Researcher: The target is an IrrE N-terminal-like domain-containing protein from a prokaryotic dsDNA virus: MKQLYHWEIQSIIDSYDLESIYFITDSSRLKGQYIAEDDAIILNPKQTKKEFTLSLLHEICHALDCKKLGVTKYLKKYNQASQIALHNGLDFYNDNKWEIRAEKFAHREYKLLKFNKKEK

The starting nanobody, numbered sequentially, is: QVQLVESGGGLVQPGGSLRLSCAASGFNLDYVLINWYRQVPGQGLEWVTSIASDDDDLYADSVKGRFTVSRDNPKSTVSLQMNSLKPEDTGVYYCMAFYGPLREDAHWGQGTQVTVSS

Here is the predicted structure of the unmutated complex.
């Protein structure tokens, strides 16, 4: 299965108005990561094309939310959501509303990318 | 390298107090969610309390009013003051650091034993 080229990744990022985002691949990570202080996305390239694209879109959602709120406010609200999940006996990551939001965003936007590609 | 080290555990009689400490190295406590968990025999791992960088703290119902969590960022430590201890508070206490969307991994300390018994 063929992986995305770097220019394809950048094209996807650019379509979301994320003008200064920095992108890195790193096979030592589990899936992906958004680093708010550096405005950077790091993805593990050892994923299928579909998994990699979904991971990219997941981290783009974090970047968009961080851009809207600012780094300090975004990280504070993220930690509060993890505390609420823990208080409710749930998982601090998987049940964090910002992670649920990013996963829903990723699947929705993935469908839109596939829909647009059939115009080729 | 990120490292968390718990200390202050021990044997205490019911009604007594202990103060646990979690020393962090290799990262900044800003924007970090620090958690205390305990492993109680037969119950698995139980969340006890958390504290965010802006002093937002939450407690499990079973410890609320008895336990107090606090931060000392210049010393890179988080403390857990445990008062009015009960036999059911016996367990291994772990601190855990989680830094939101920057890292998907939690960093755990080695644990410290707390025993509440006559």
């Amino acid at each position: 299965m063929k992986q995305l080229y770097h220019w394809e990744i950048q094209s996807i990022i650019d379509s979301y108005d994320l003008e200064s985002i920095y992108f890195i691949t790193d096979s030592s990570r589990l899936k992906g990561q958004y680093i708010a202080e550096d405005d950077a996305i790091i993805l593990n390239p050892k994923q299928t094309k579909k998994e990699f694209t979904l991971s990219l879109l997941h981290e783009i959602c974090h970047a968009l939310d961080c851009k809207k709120l600012g780094v300090t406010k975004y990280l504070k609200k993220y930690n509060q959501a993890s505390q609420i999940a823990l208080h409710n006996g749930l998982d601090f990551y998987n049940d964090n509303k910002w992670e649920i939001r990013a996963e829903k965003f990723a699947h929705r936007e993935y469908k839109l990318l596939k829909f647009n590609k059939k115009e080729k | 390298q990120v490292q968390l080290v718990e200390s202050g555990g021990g044997l205490v009689q019911p009604g007594g107090s202990l103060r646990l400490s979690c020393a962090a190295s290799g990262f900044n406590l800003d924007y970090v969610l620090i958690n205390w968990y305990r492993q109680v025999p037969g119950q698995g791992l139980e969340w006890v309390t958390s504290i965010a960088s802006d002093d937002d703290d939450l407690y499990a119902d079973s410890v609320k009013g008895r336990f107090t969590v606090s931060r000392d960022n210049p010393k890179s430590t988080v403390s857990l003051q445990m008062n009015s201890l009960k036999p059911e508070d016996t367990g291994v206490y772990y601190c855990m650091a989680f830094y939101g969307p920057l890292r998907e991994d939690a960093h755990w300390g080695q644990g410290t034993q707390v025993t509440v018994s006559s």

How does it sit?

Modeller: Mainly against target helices. Its CDR2 meets target Lys76, Gln80 and Gln83, its framework Trp47 covers target Leu86 and His87, and its CDR3 lies among aromatics, including target Tyr78 and Phe92. All structures and binding effects here are computed, not observed.

Researcher: Substitutions are in the binder, and each trial is compared with the parent, the best design so far. What about tyrosine 31 to asparagine with alanine 106 to aspartate?

Modeller: Tyr31 rests on target Leu75, and Ala106 grazes target Phe92. The pair is predicted to weaken binding greatly, leaving no reliable pose to interpret.

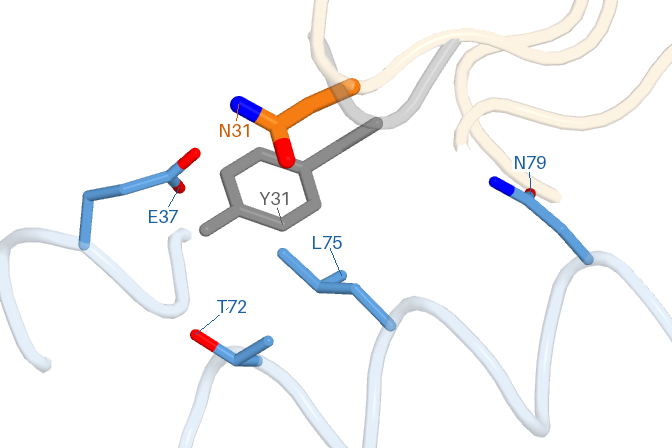
Tyrosine 31 to asparagine on the parent's pose, near target Leu75 (old side chain gray, new orange, target blue). Each close-up shows one of several predicted models, with close polar atoms joined by dashes; a bond that most other predictions lack is treated as absent in the text.

Researcher: Leucine 58 to valine with leucine 102 to serine?

Modeller: Leu58 lies against target Gln83, while Leu102 skims target Gln33, Tyr34 and Ile35. This variant is more likely to bind, by the model, and becomes the parent. Val58 adds target His87, and Ser102 settles against target Gln33. Smaller side chains may fit more easily.

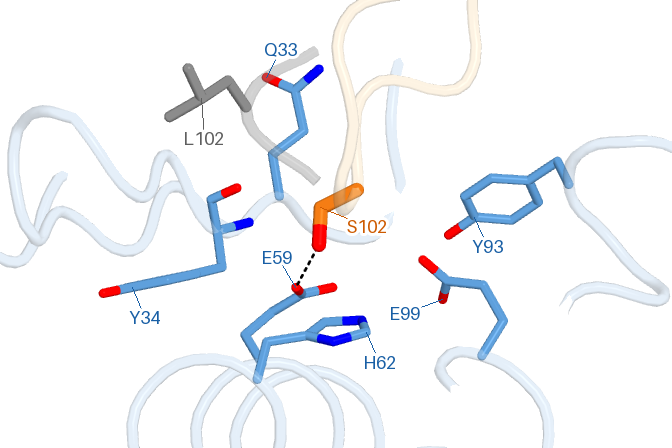
Leucine 102 to serine, near target Gln33 and Tyr34.

Researcher: Phenylalanine 98 to tryptophan with proline 101 to leucine?

Modeller: Phe98 touches target Tyr78 and Phe92; Pro101 touches target His62, Tyr74 and Tyr78. Predicted binding weakens sharply. Both keep their partners and Leu101 adds target Tyr34, so the contacts offer no explanation.

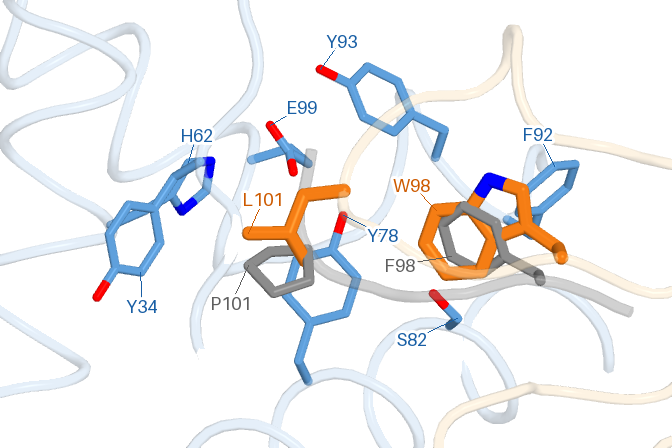
Proline 101 to leucine and phenylalanine 98 to tryptophan, near target Tyr78 and Phe92.

Researcher: Isoleucine 51 to serine with serine 102 to histidine?

Modeller: Ile51 brushes target Gln83, and Ser102 meets target Gln33. The result is less likely to bind, by the model. His102 hydrogen-bonds to the backbone of target Tyr34, but binder Asp55 replaces Asp56 in bonding to target Gln80, perhaps reflecting an unsettled CDR2.

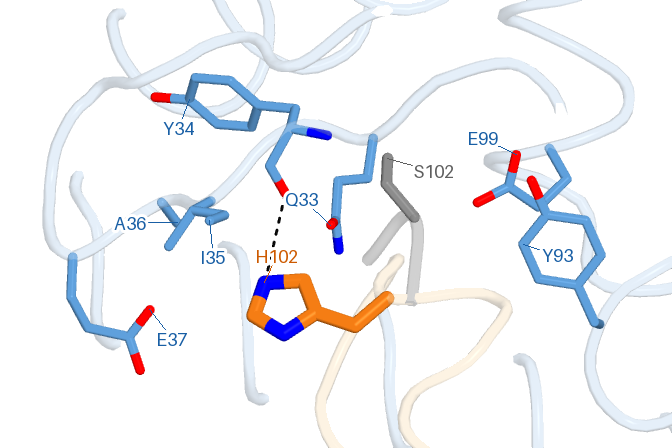
Serine 102 to histidine, near target Tyr34 and Ile35.

Researcher: Tyrosine 31 to arginine, glycine 100 to proline and proline 101 to leucine?

Modeller: Tyr31 contacts target Glu37, Thr72, Leu75 and Asn79. Gly100 grazes target Leu75 and Tyr78, and Pro101 sits among the target's rings. Together they are predicted to strengthen binding greatly, giving a new parent. Arg31 forms a salt bridge with target Glu37, and Pro100 presses on target Tyr78. Leu101 adds target Tyr34 and a backbone hydrogen bond to Tyr78, which proline, lacking an amide hydrogen, cannot donate. Leu101 also appeared beside Trp98 in a weaker prediction, so context probably matters.

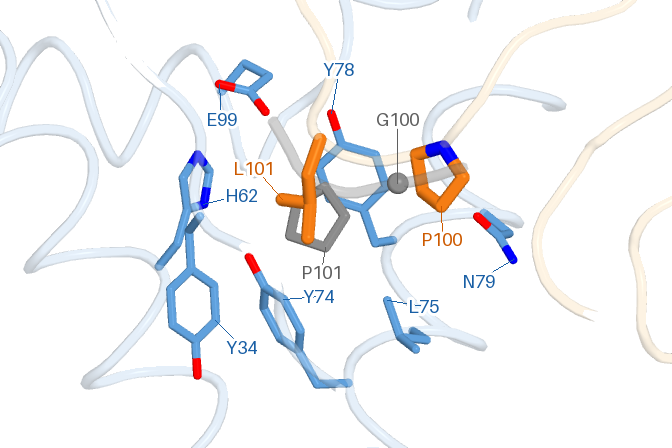
Proline 101 to leucine and glycine 100 to proline, near target Tyr34 and Tyr78.

Researcher: Serine 53 to aspartate with tyrosine 59 to arginine?

Modeller: They barely reach target Asn79 and His87, respectively. The model makes this variant far less likely to bind. Neither gains a partner, and binder Asp56 and Asp61 lose bonds to target Lys76 and His87, suggesting an indirect effect.

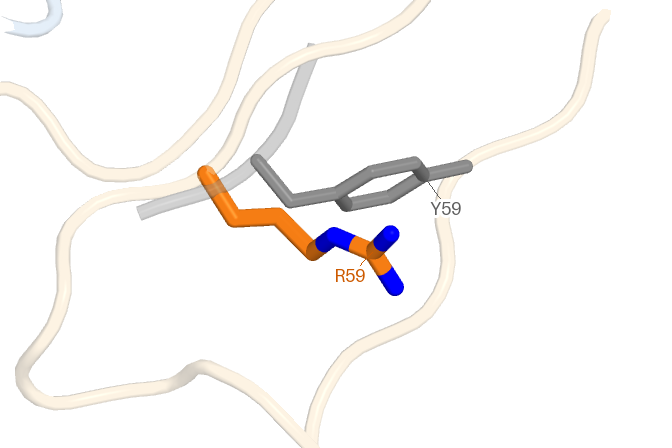
Tyrosine 59 to arginine, with no target residue close enough to draw.

Researcher: Asparagine 35 to phenylalanine with leucine 101 to asparagine?

Modeller: Asn35 skims target Leu86; Leu101 fills the pocket of target Tyr34, His62, Tyr74 and Tyr78. A large weakening of binding is predicted. Phe35 reaches target Leu86 and Phe92, but Asn101 loses Tyr74 and swaps packing on Tyr34 for a backbone bond. A polar group may suit this aromatic pocket poorly.

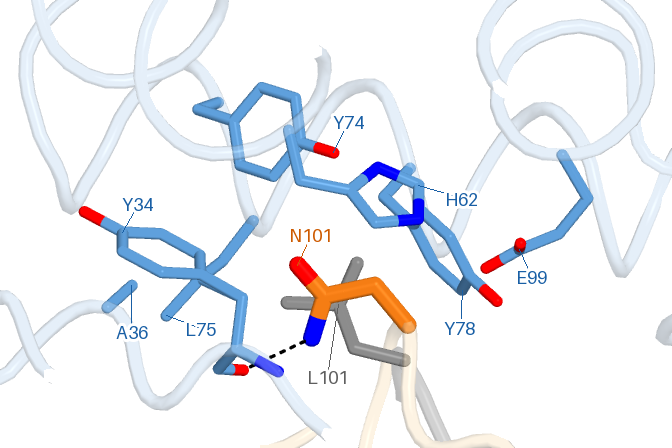
Leucine 101 to asparagine, near target Tyr34 and Tyr78.

Researcher: Phenylalanine 98 to proline, leucine 101 to phenylalanine and arginine 103 to proline?

Modeller: Phe98 covers target Ser82, Leu86 and Phe92, and Leu101 occupies its pocket. Arg103 lies along target Leu30 and Lys31, hydrogen-bonding to Tyr93. Binding becomes much less likely, by the model, with no dependable pose. Two more prolines could distort CDR3.

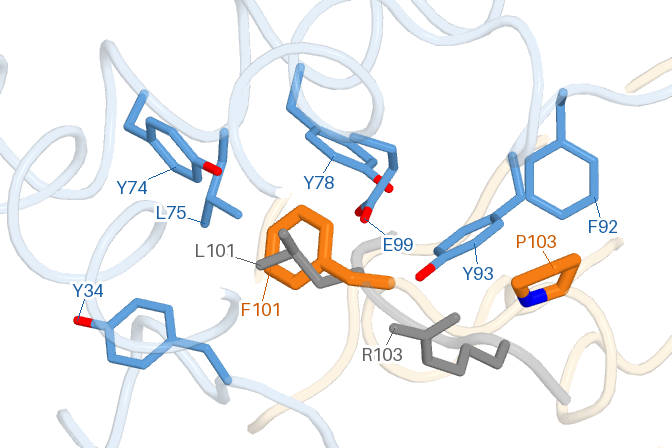
Leucine 101 to phenylalanine and arginine 103 to proline, near target Tyr78 and Tyr93.

Researcher: Arginine 31 to glutamine, serine 53 to leucine and arginine 103 to aspartate?

Modeller: The arginines hold target Glu37 and Tyr93, while Ser53 grazes target Asn79. These substitutions are predicted to weaken binding severely. The pose shifts, pulling binder Trp47 off target Leu86 and His87. Both arginines' bonds disappear, plausibly removing two anchors.

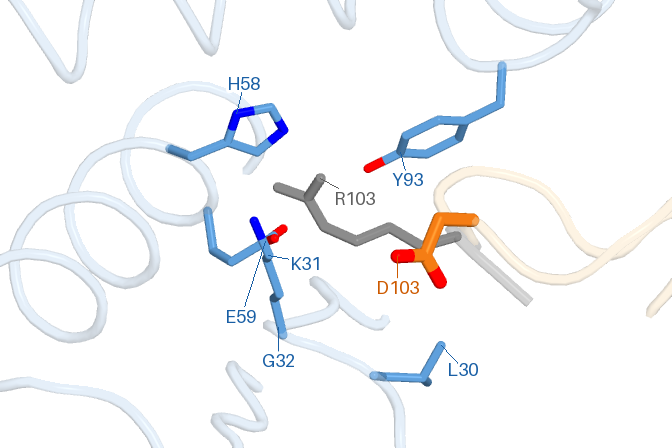
Arginine 103 to aspartate, near target Leu30 and Tyr93.

Researcher: Aspartate 56 to threonine, proline 100 to valine and arginine 103 to histidine?

Modeller: Asp56 bonds to target Lys76, Gln80 and Gln83, Pro100 meets target Tyr78, and Arg103 bonds to target Tyr93. By the model, binding is far less likely. Val100 retains Tyr78, but Thr56 keeps only the backbone bond to Gln83, and His103 merely touches Tyr93. Lost polar bonds may be responsible.

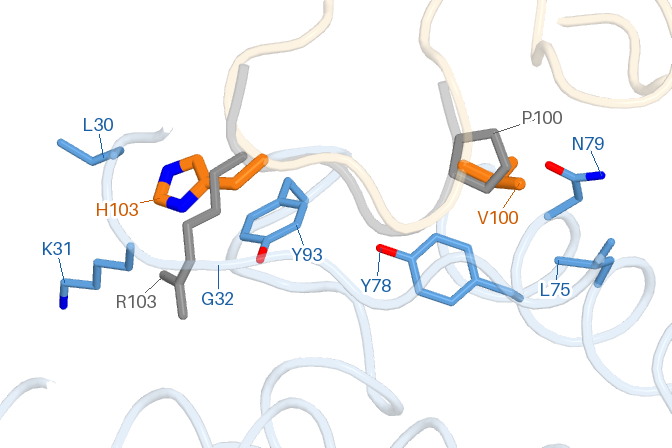
Arginine 103 to histidine and proline 100 to valine, near target Tyr93 and Tyr78.

Researcher: Asparagine 35 to glutamine, aspartate 54 to asparagine and phenylalanine 98 to isoleucine?

Modeller: Asn35 and Phe98 adjoin target Leu86, and Asp54 pairs with target Lys76. Predicted binding weakens greatly, and no trustworthy pose emerges. Losing a charge or a ring could each contribute.

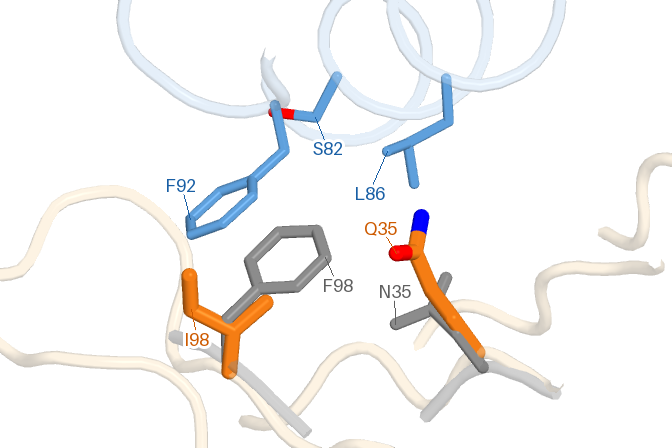
Phenylalanine 98 to isoleucine and asparagine 35 to glutamine on the parent's pose, near target Leu86 and Phe92.

Researcher: Phenylalanine 98 to glycine, serine 102 to alanine and glutamate 104 to aspartate?

Modeller: Phe98 covers its nonpolar patch, while Ser102 and Glu104 skim the target around Gln33 and Leu30. This design is much less likely to bind, by the model. Ala102 meets Gln33 and Asp104 bonds to Leu30's backbone, but Gly98 scarcely reaches target Phe92, probably leaving a gap.

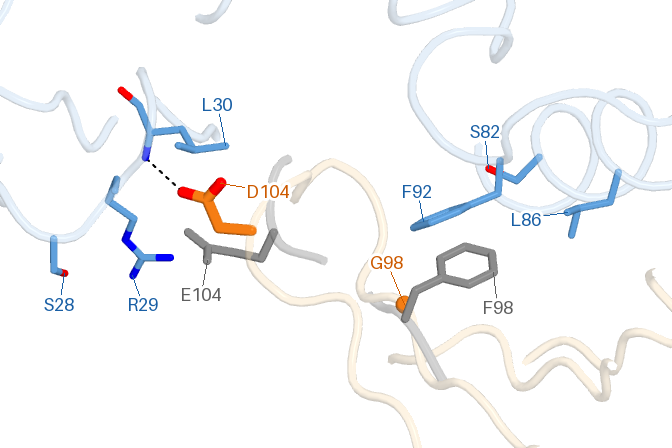
Glutamate 104 to aspartate and phenylalanine 98 to glycine, near target Leu30 and Phe92.

Researcher: Phenylalanine 98 to alanine, leucine 101 to phenylalanine and arginine 103 to proline?

Modeller: These are CDR3's holds on target Phe92, Tyr78 and Tyr93. The trio is predicted to weaken binding markedly. Ala98 keeps only Phe92, Phe101 trades target Tyr34 for Leu75, and Pro103 cannot hydrogen-bond to Tyr93. The loop's grip seems reduced.

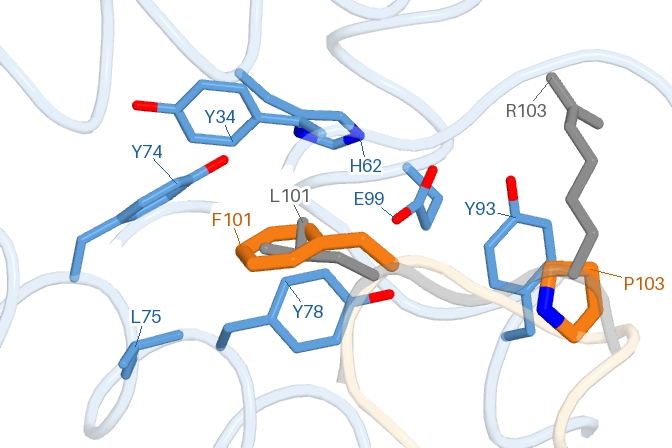
Leucine 101 to phenylalanine and arginine 103 to proline, near target Leu75 and Tyr93.

Researcher: Arginine 31 to tyrosine, leucine 101 to phenylalanine and alanine 106 to aspartate?

Modeller: Arg31 pairs with target Glu37, Leu101 sits in its pocket, and Ala106 now rests on target Phe92. The model finds binding far less likely. Phe101 adds target Leu75, but the Glu37 salt bridge goes, and Asp106 sets a charge against Phe92's ring, which may be costly.

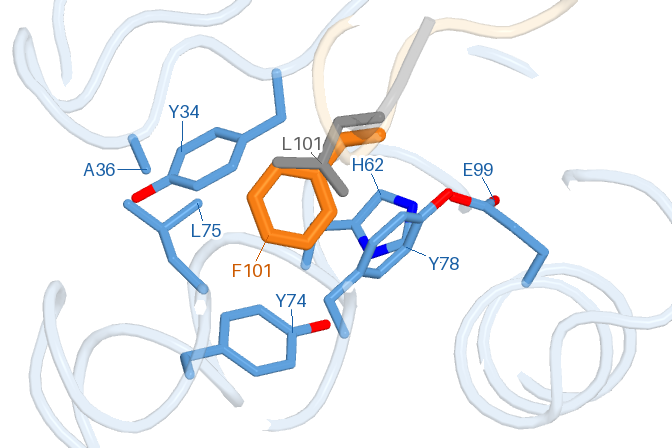
Leucine 101 to phenylalanine, near target Tyr74 and Leu75.

Researcher: Leucine 33 to proline with aspartate 54 to arginine?

Modeller: Leu33 lies on target Asn79 and Gln83; Asp54 pairs with target Lys76. Binding is predicted to weaken drastically, with no credible pose. Arginine might repel the lysine, and proline might bend CDR1.

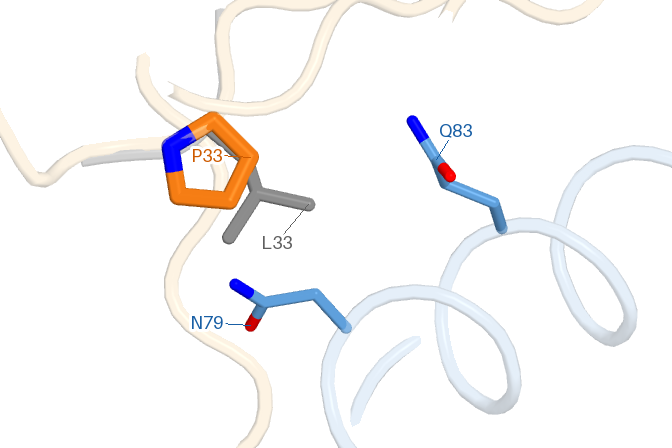
Leucine 33 to proline on the parent's pose, near target Asn79 and Gln83.

Researcher: Isoleucine 51 to lysine with leucine 101 to alanine?

Modeller: Ile51 hardly touches target Gln83, whereas Leu101 is ringed by target aromatics. The variant is far less likely to bind, by the model. Lys51 gains nothing, and Ala101 loses target Tyr34 and Tyr74, probably underfilling the pocket.

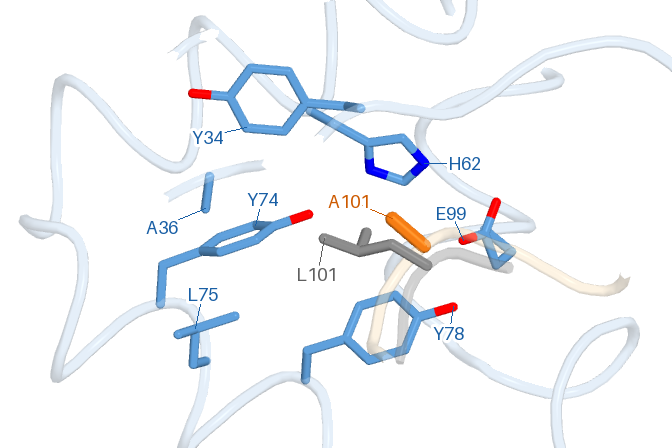
Leucine 101 to alanine, near target Tyr34 and Tyr74.

Researcher: Arginine 31 to histidine with proline 100 to arginine?

Modeller: Arg31 pairs with target Glu37, and Pro100 leans on target Tyr78. Predicted binding is essentially unchanged, so the parent stays. His31 hydrogen-bonds to Glu37, while Arg100 takes over the salt bridge and touches target Leu75 and Tyr78. Apparently either loop can supply the charge.

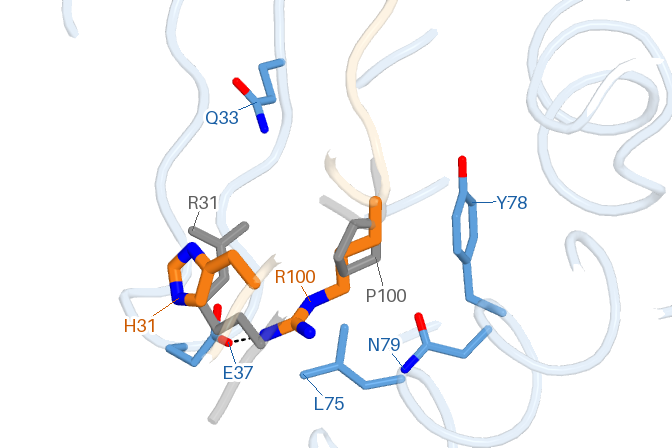
Proline 100 to arginine and arginine 31 to histidine, near target Glu37 and Tyr78.

Researcher: Serine 50 to isoleucine with proline 100 to phenylalanine?

Modeller: Ser50 hydrogen-bonds to target Gln83, and Pro100 contacts target Tyr78. The prediction is much weaker binding, without a convincing pose. Isoleucine lacks serine's hydroxyl, and a rigid ring may fit worse at 100 than flexible arginine.

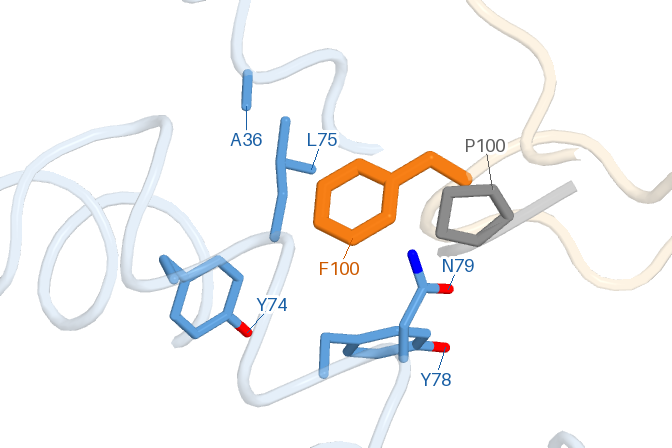
Proline 100 to phenylalanine, near target Leu75 and Tyr78.

Researcher: Which design is best overall?

Modeller: The one carrying Arg31, Val58, Pro100, Leu101 and Ser102. It has a confidently modelled interface and is far more likely to bind than the start, by the model: QVQLVESGGGLVQPGGSLRLSCAASGFNLDRVLINWYRQVPGQGLEWVTSIASDDDDVYADSVKGRFTVSRDNPKSTVSLQMNSLKPEDTGVYYCMAFYPLSREDAHWGQGTQVTVSS

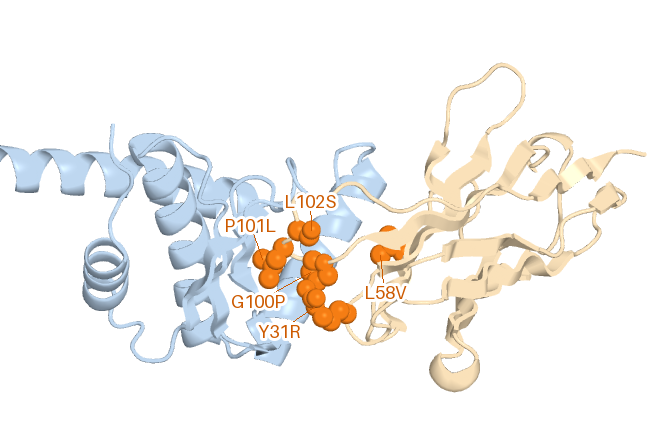
The final complex, target pale blue and binder pale orange, with changed side chains as orange spheres.

Researcher: What does this target want from a binder?

Modeller: Substitutions always came in groups, so individual roles are inferred. The predictions favor leucine at binder position 101 in the target's aromatic pocket, proline at 100 against target Tyr78, and phenylalanine at 98 over target Leu86 and Phe92. Binder Leu33 and Trp47 extend the packing along the target helix.

Around that core, they favor a positive charge for target Glu37, from position 31 or 100, aspartates at 54 and 56 for target Lys76, serine at 50 for target Gln83, and arginine at 103 for target Tyr93. Modest side chains suit 58 and 102.

They disfavor shrinking or enlarging 98 or 101, placing aspartate at 106, and removing those polar partners without replacement. Extra contacts alone do not ensure stronger predicted binding.